User: The target is the bacterial ribonuclease VapC.

Target sequence: MILDTSALIAILKGEPDAKRFTDAIEAASIRRLSAATYLEVAIVADRNGNPLIALRLDEMLREAAVTIEPVTPEQARIARQAYRDFGKGSGHPARLNFGDCFGYALARATGEPLLFKGDDFSHTDLTPAISGSGRGSGEP

Starting nanobody: QLQLVESGGGLVQAGGSLRLSCTASGSTYSMGWFRQGPGKEREFVAYISRSGDSTYYADSVKGRFTISRDNAKNTLYLQMNSLKSEDTAVYYCAALPEEQNFLVVWGKGTRVTVSS

Here is the predicted structure of the unmutated complex.
Amino acid sequence: MILDTSALIAILKGEPDAKRFTDAIEAASIRRLSAATYLEVAIVADRNGNPLIALRLDEMLREAAVTIEPVTPEQARIARQAYRDFGKGSGHPARLNFGDCFGYALARATGEPLLFKGDDFSHTDLTPAISGSGRGSGEP
Amino acid sequence: QLQLVESGGGLVQAGGSLRLSCTASGSTYSMGWFRQGPGKEREFVAYISRSGDSTYYADSVKGRFTISRDNAKNTLYLQMNSLKSEDTAVYYCAALPEEQNFLVVWGKGTRVTVSS
Repeated sequence: MILDTSALIAILKGEPDAKRFTDAIEAASIRRLSAATYLEVAIVADRNGNPLIALRLDEMLREAAVTIEPVTPEQARIARQAYRDFGKGSGHPARLNFGDCFGYALARATGEPLLFKGDDFSHTDLTPAISGSGRGSGEP
Repeated sequence: QLQLVESGGGLVQAGGSLRLSCTASGSTYSMGWFRQGPGKEREFVAYISRSGDSTYYADSVKGRFTISRDNAKNTLYLQMNSLKSEDTAVYYCAALPEEQNFLVVWGKGTRVTVSS
């Protein structure tokens, strides 16, 4: 299972769907995080301005035994193609940003499902780690 | 909702020691101490992980202050040694609730005054 920034931020912020994401992480046999995605999440957590939130990120990843994976040249080539096909300005409804492409590349390279929140990745060829990703937020 | 109650503040002479406590009404992840001196903004003092295995201190208190926790009692401690006049502040307990890890809950604070 590959973890996206959107899922980790939902957990850190205690969003309504946080329990769905923590349950999926607990049920997985292996949890992987791109080193680039780790930096993206860390920047968001650090900008929160509360030192407890910033320190909690590293503790959460350790407690869940998340493996931080290096970004390889092969992943960089996959990420480049993903931005061309699904990136902002491509005209594609996925509208992936720079950071999203690293989670995409790791999921493609491993063949593992991606854990995410929101609609962007639902328009890609990736397998969602949970059903209804992008639908569980905000609907009565 | 999670509530935090600090105790153990008071008046102490410079070079003295004081132990602060903070009792939580329920389970928490990470916890920490913050302080606000007269005319200053609230500043970080110390942090402890849920397990107690990871701790961090502000440079101004390293070697003098020790953070610890007793999860069976839902209680956080701050042992303050070699106190200085610049340690005079209101000390606040802070915690991440087990159910919501991003929203910090604050105590009402306990006053520490260090006399010369």

All structures and mutation effects here are computed, not measured.

The first mutant, numbered sequentially, is S30G/S49E/R50K/V104A. Binder Ser30, Ser49 and Arg50 contact target Glu59, and Val104 touches target Asn50 and Leu52. Is my colleague right to expect weaker binding?

Advisor: No, predicted binding is comparable, and the parent stays. The mutant has no reliable pose, so its contacts cannot explain why.

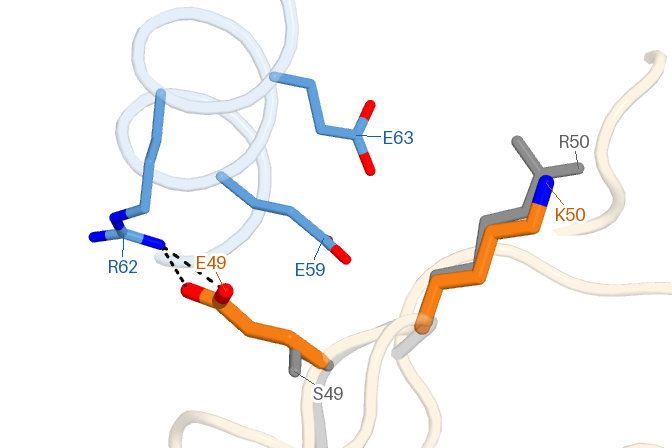
S49E and R50K near target Glu59, Arg62 and Glu63, with old side chains gray, new ones orange and target residues blue. These views use one predicted model apiece and draw its polar contacts as dashes; the text goes by what most predictions agree on, which may be fewer bonds.

User: Binder Leu96 rests against target Leu52, Ile53 and Arg56. Is L96I expected to leave binding unaffected?

Advisor: No, predicted binding rises sharply, making this the parent. Ile96 keeps Leu52 and Arg56. Binder Asn101 gains a hydrogen bond to Arg56, binder Phe102 trades target Lys13 and Asn48 for Ile11 and Arg56, and binder Tyr47 loses its hydrogen bond to target Glu59. The altered branching may help by resettling the neighboring loop.

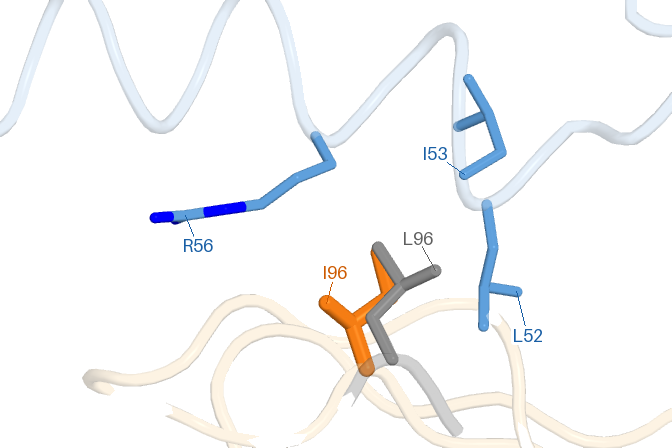
L96I beside target Leu52, Ile53 and Arg56.

User: What affinity change is expected for Y47E/R50H/N101F/F102I? Tyr47 covers target Leu52 and Leu55, Arg50 grazes target Glu59, and Asn101 and Phe102 both reach target Ile11 and Arg56.

Advisor: A large predicted decrease, with no dependable pose. Putting a charge against two leucines could be costly, though no mutation is isolated.

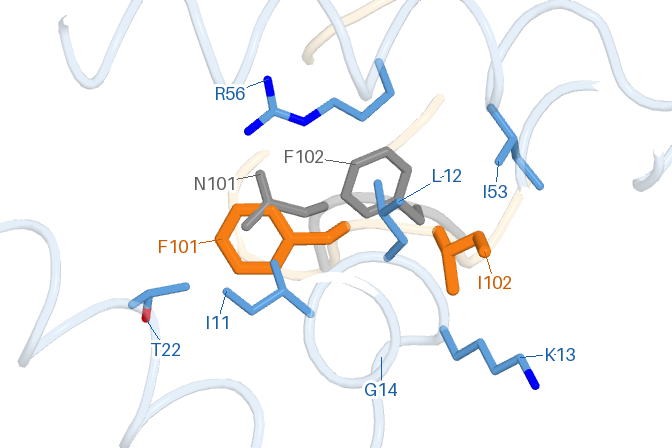
F102I and N101F near target Ile11, Leu12, Ile53 and Arg56.

User: Binder Ser30 now only brushes target Leu52 and Arg56. My colleague thinks S30E is predicted to bind more poorly than the parent. Do you agree?

Advisor: Yes, predicted binding is far weaker, and the placement is uncertain. Glutamate may be too large here, or be repelled by nearby target Glu59.

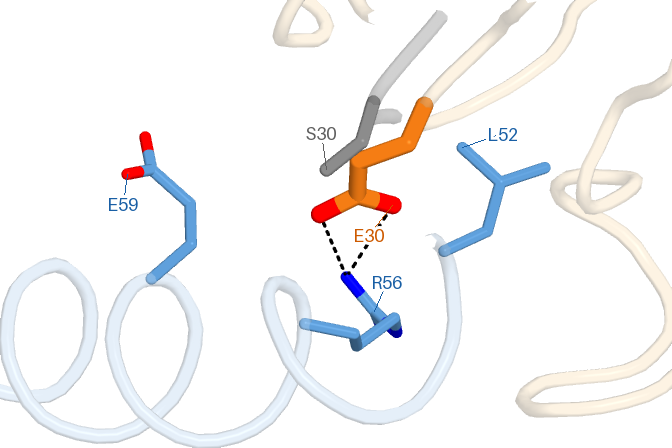
S30E near target Leu52, Arg56 and Glu59.

User: Would G32V/I96M/F102E/L103V leave predicted binding unchanged? Gly32 and Leu103 skim target Leu52 and Ile53 respectively, Ile96 meets target Leu52 and Arg56, and Phe102 nestles among target residues including Leu12, Ile53 and Met60.

Advisor: No, computed binding drops steeply, and no clear pose emerges. Burying glutamate in that hydrophobic patch is one plausible cause among the four mutations.

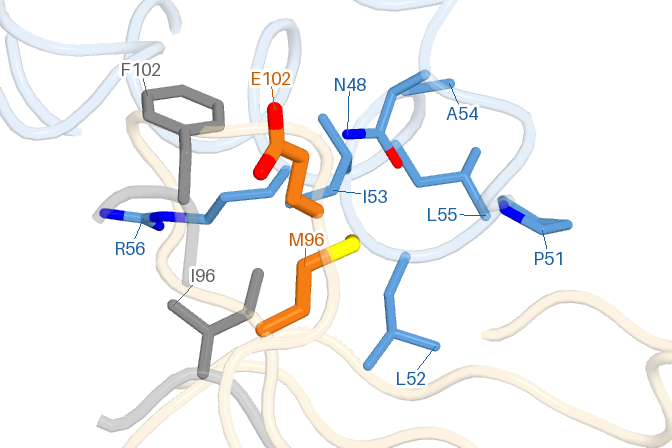
F102E and I96M, overlaid on the parent's pose, near target Leu52, Ile53 and Arg56.

User: What is expected of Y29M/Y47D/S49R/L103Q? On the target, Tyr29 touches Arg56, Tyr47 covers Leu52 and Leu55, Ser49 meets Glu59, and Leu103 grazes Ile53.

Advisor: A large fall in predicted affinity. The new contacts are unresolved, but aspartate would probably cover the leucines poorly, and the other mutations may contribute.

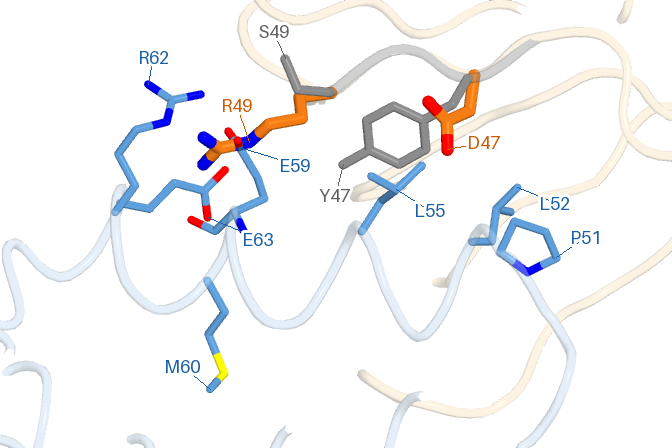
Y47D and S49R, overlaid on the parent's pose, near target Leu52, Leu55 and Glu59.

User: My colleague expects S49R/R50H/I96D/L103F to weaken binding. Ser49 and Arg50 lie by target Glu59, Ile96 against target Leu52 and Arg56, and Leu103 near target Ile53. What is your opinion?

Advisor: The prediction agrees, by a wide margin. Without a trustworthy pose, I can only suggest that aspartate suits the hydrophobic setting of position 96 badly.

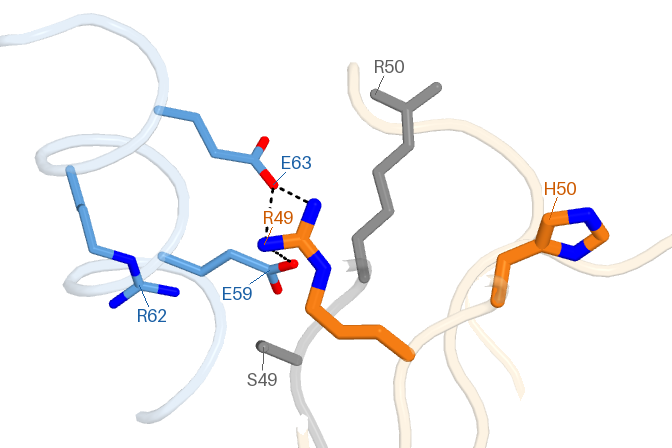
S49R and R50H near target Glu59, Arg62 and Glu63.

User: Binder Val104 sits against target Leu52 and Ile53. Is V104L neutral?

Advisor: No, modelled binding drops. Leu104 keeps only Leu52, which binder Ile96 stops touching. The longer side chain may crowd its neighbor.

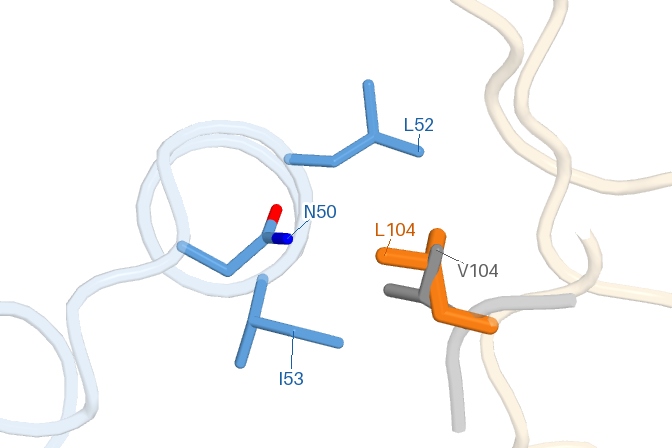
V104L beside target Asn50, Leu52 and Ile53.

User: What change should Y29D/N101L bring? Tyr29 leans on target Arg56, while Asn101 hydrogen-bonds to it and touches target Ile11.

Advisor: None to speak of in predicted affinity, so the L96I parent stays. Asp29 forms a salt bridge with Arg56, and binder Leu101 and Phe102 make backbone hydrogen bonds with target Leu12. Losing the Asn101 hydrogen bond and several Phe102 contacts may offset those gains.

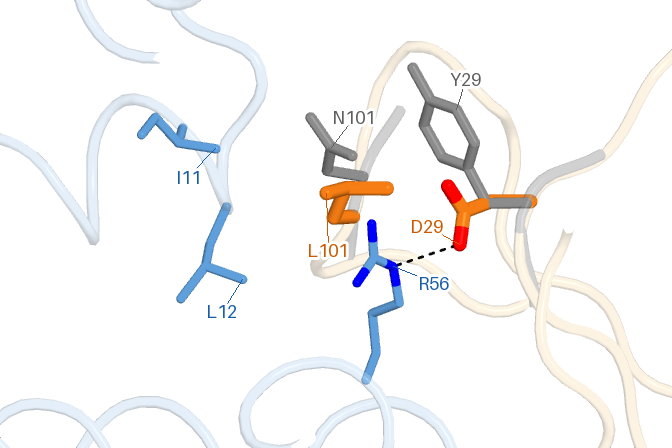
N101L and Y29D near target Ile11, Leu12 and Arg56, with the parent overlaid on the mutant's pose.

User: Is I96L/Q100D/F102M/L103K predicted to bind more poorly, as my colleague suspects? Ile96 touches target Leu52 and Arg56, Gln100 has no steady partner, Phe102 fills the patch around target Leu12, and Leu103 brushes target Ile53.

Advisor: No, it is predicted to bind more strongly and becomes the parent. Leu96 regains Ile53, Met102 contacts target Leu12, Lys13, Val44 and Ile53, and Asp100 and Lys103 make only glancing contact. Binder Asn101 gains a backbone hydrogen bond with Leu12. The loop may fit better as a whole, and isoleucine's earlier advantage may depend on its neighbors.

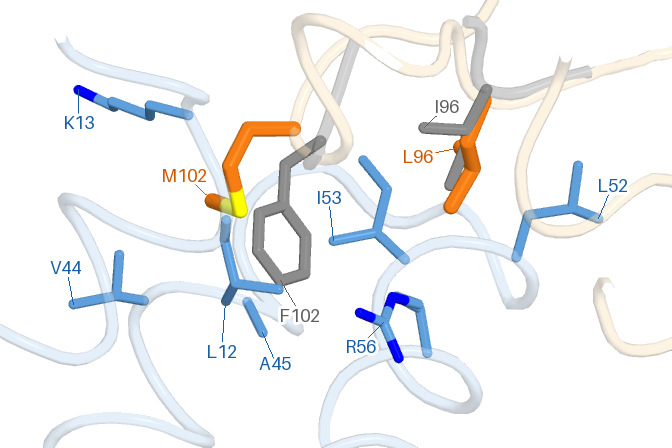
F102M and I96L near target Leu12, Val44, Leu52 and Ile53, with the earlier binder overlaid on the mutant's pose.

User: Binder Tyr29 still leans on target Arg56. Is Y29D alone expected to leave binding as it is?

Advisor: No, predicted binding rises, and the mutation is kept. Asp29 retains the contact and adds a salt bridge, while binder Ser49 regains target Glu59. Pairing with the arginine's positive charge probably explains the gain.

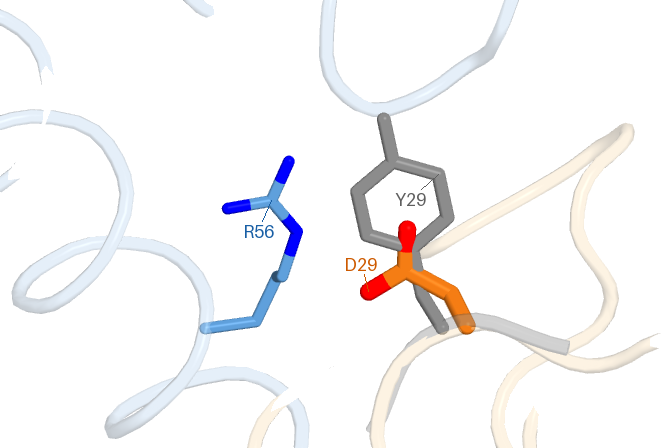
Y29D beside target Arg56.

User: How should P97L/N101L affect affinity? Pro97 has no stable target contact, and Asn101 hydrogen-bonds to target Arg56 and the Leu12 backbone.

Advisor: An increase is predicted, giving a new parent. Leu101 keeps the backbone bond and lies against Leu12 and Arg56, while Leu97 finds no steady partner. Binder Tyr47 regains its hydrogen bond to target Glu59, and binder Asp100 settles against target Lys13. Either mutation might improve the loop's shape.

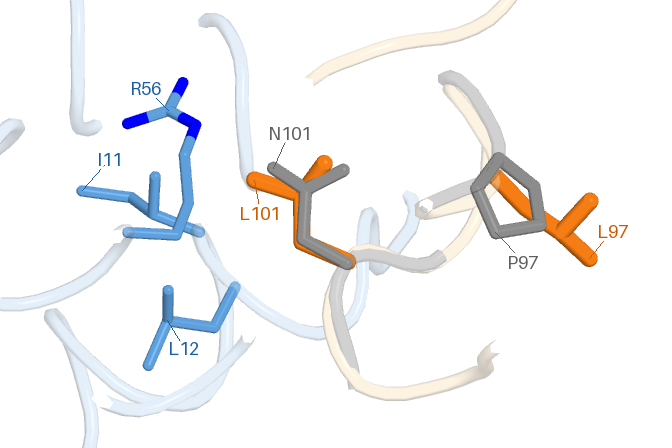
N101L and P97L with target Ile11, Leu12 and Arg56.

User: My colleague thinks Y47T/L96K weakens modelled binding. Tyr47 contacts target Leu52, Leu55 and Glu59, and Leu96 contacts target Leu52, Ile53 and Arg56. Does that view hold?

Advisor: Yes, predicted binding is much weaker, with no settled pose. Threonine may be too short to cover the leucines, and lysine would put a positive charge beside Arg56.

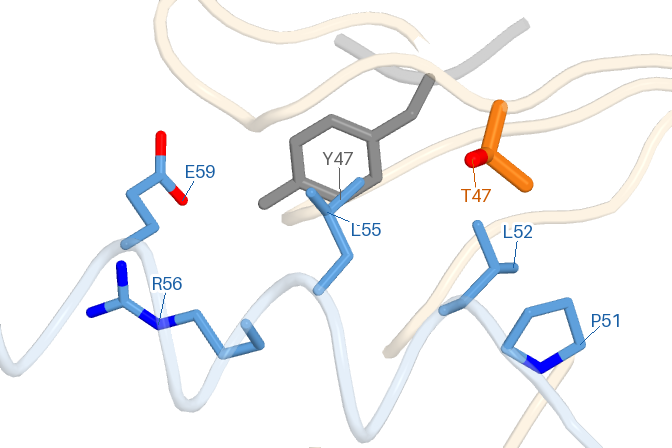
Y47T near target Leu52, Leu55 and Glu59.

User: Would predicted binding be unaffected by G32S/Y47W/A95S/M102F? Gly32 and Ala95 skim target Leu52, Tyr47 hydrogen-bonds to target Glu59, and Met102 touches target Leu12, Lys13 and Ile53.

Advisor: No, computed binding falls sharply. Ser32 presses on Leu52, Ser95 has no steady contact, Trp47 keeps the packing but loses the hydrogen bond, and Phe102 adds target Ile9 and Val44. The lost bond or crowding may matter, but the contacts do not readily explain so large a drop.

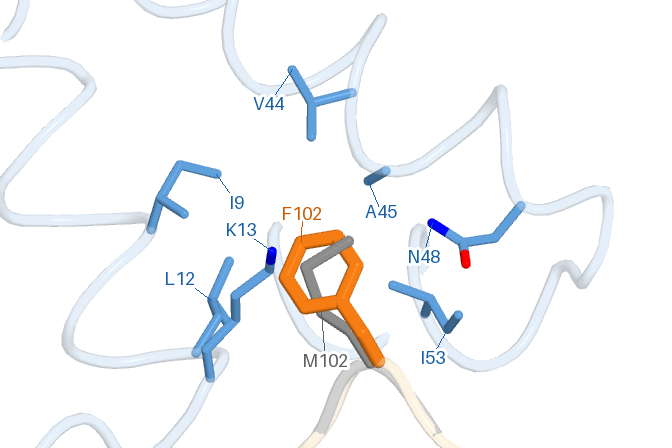
M102F among target Ile9, Leu12, Lys13, Val44 and Ile53.

User: What affinity change is expected for D29T/G32W/Y47F/Y56W? Asp29 pairs with target Arg56, Gly32 grazes target Leu52, Tyr47 bonds to target Glu59, and Tyr56 rests on target Leu55.

Advisor: A large predicted decrease, without a reliable pose. Threonine cannot form the salt bridge, phenylalanine lacks tyrosine's hydroxyl, and the tryptophans may not fit. Any of these could contribute.

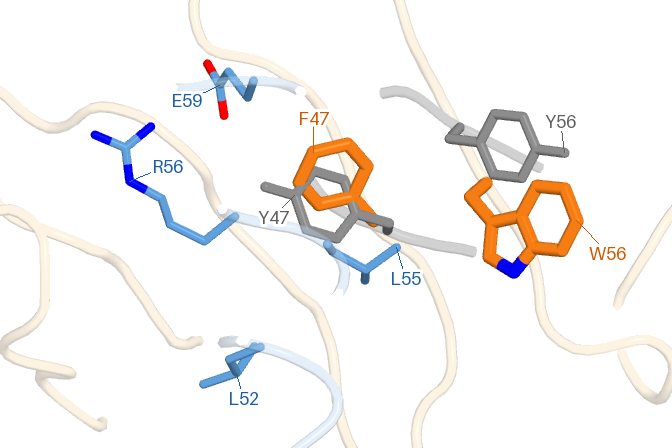
Y47F and Y56W near target Leu52, Leu55, Arg56 and Glu59.

User: Which design is best overall?

Advisor: The one carrying Y29D/P97L/Q100D/N101L/F102M/L103K. It is predicted to bind far better than the starting nanobody, with a confidently modelled interface.

Final sequence: QLQLVESGGGLVQAGGSLRLSCTASGSTDSMGWFRQGPGKEREFVAYISRSGDSTYYADSVKGRFTISRDNAKNTLYLQMNSLKSEDTAVYYCAALLEEDLMKVVWGKGTRVTVSS

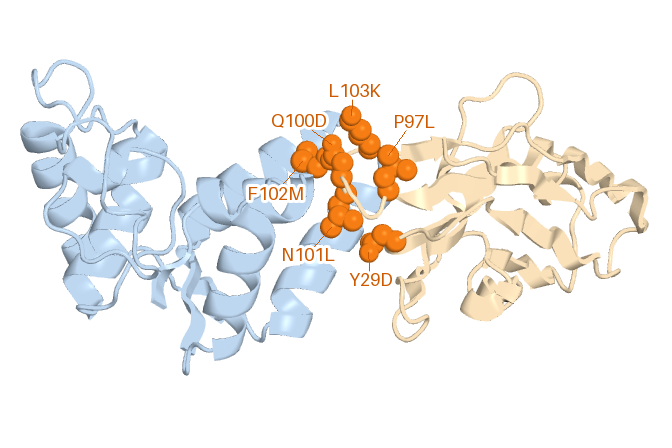
The final complex, with the target pale blue, the binder pale orange and side chains that differ from the start as orange spheres.

User: What does this target want from a binder?

Advisor: The predictions favor hydrophobic cover for the target's helical Pro51, Leu52, Ile53 and Leu55, supplied by the binder's aromatic Phe34, Phe44, Tyr47 and Tyr56 and aliphatic Leu96 and Val104. Binder Leu101 and Met102 extend that cover to target Leu12, with a backbone hydrogen bond from Leu101. Around this core, they favor binder Asp29 pairing with target Arg56, and a tyrosine at 47 that can hydrogen-bond to target Glu59.

They disfavor glutamate at binder position 30 and leucine at 104. Replacing Tyr47, enlarging Gly32 or putting charge at 96 or 102 also looks risky, though that evidence comes only from combined mutations.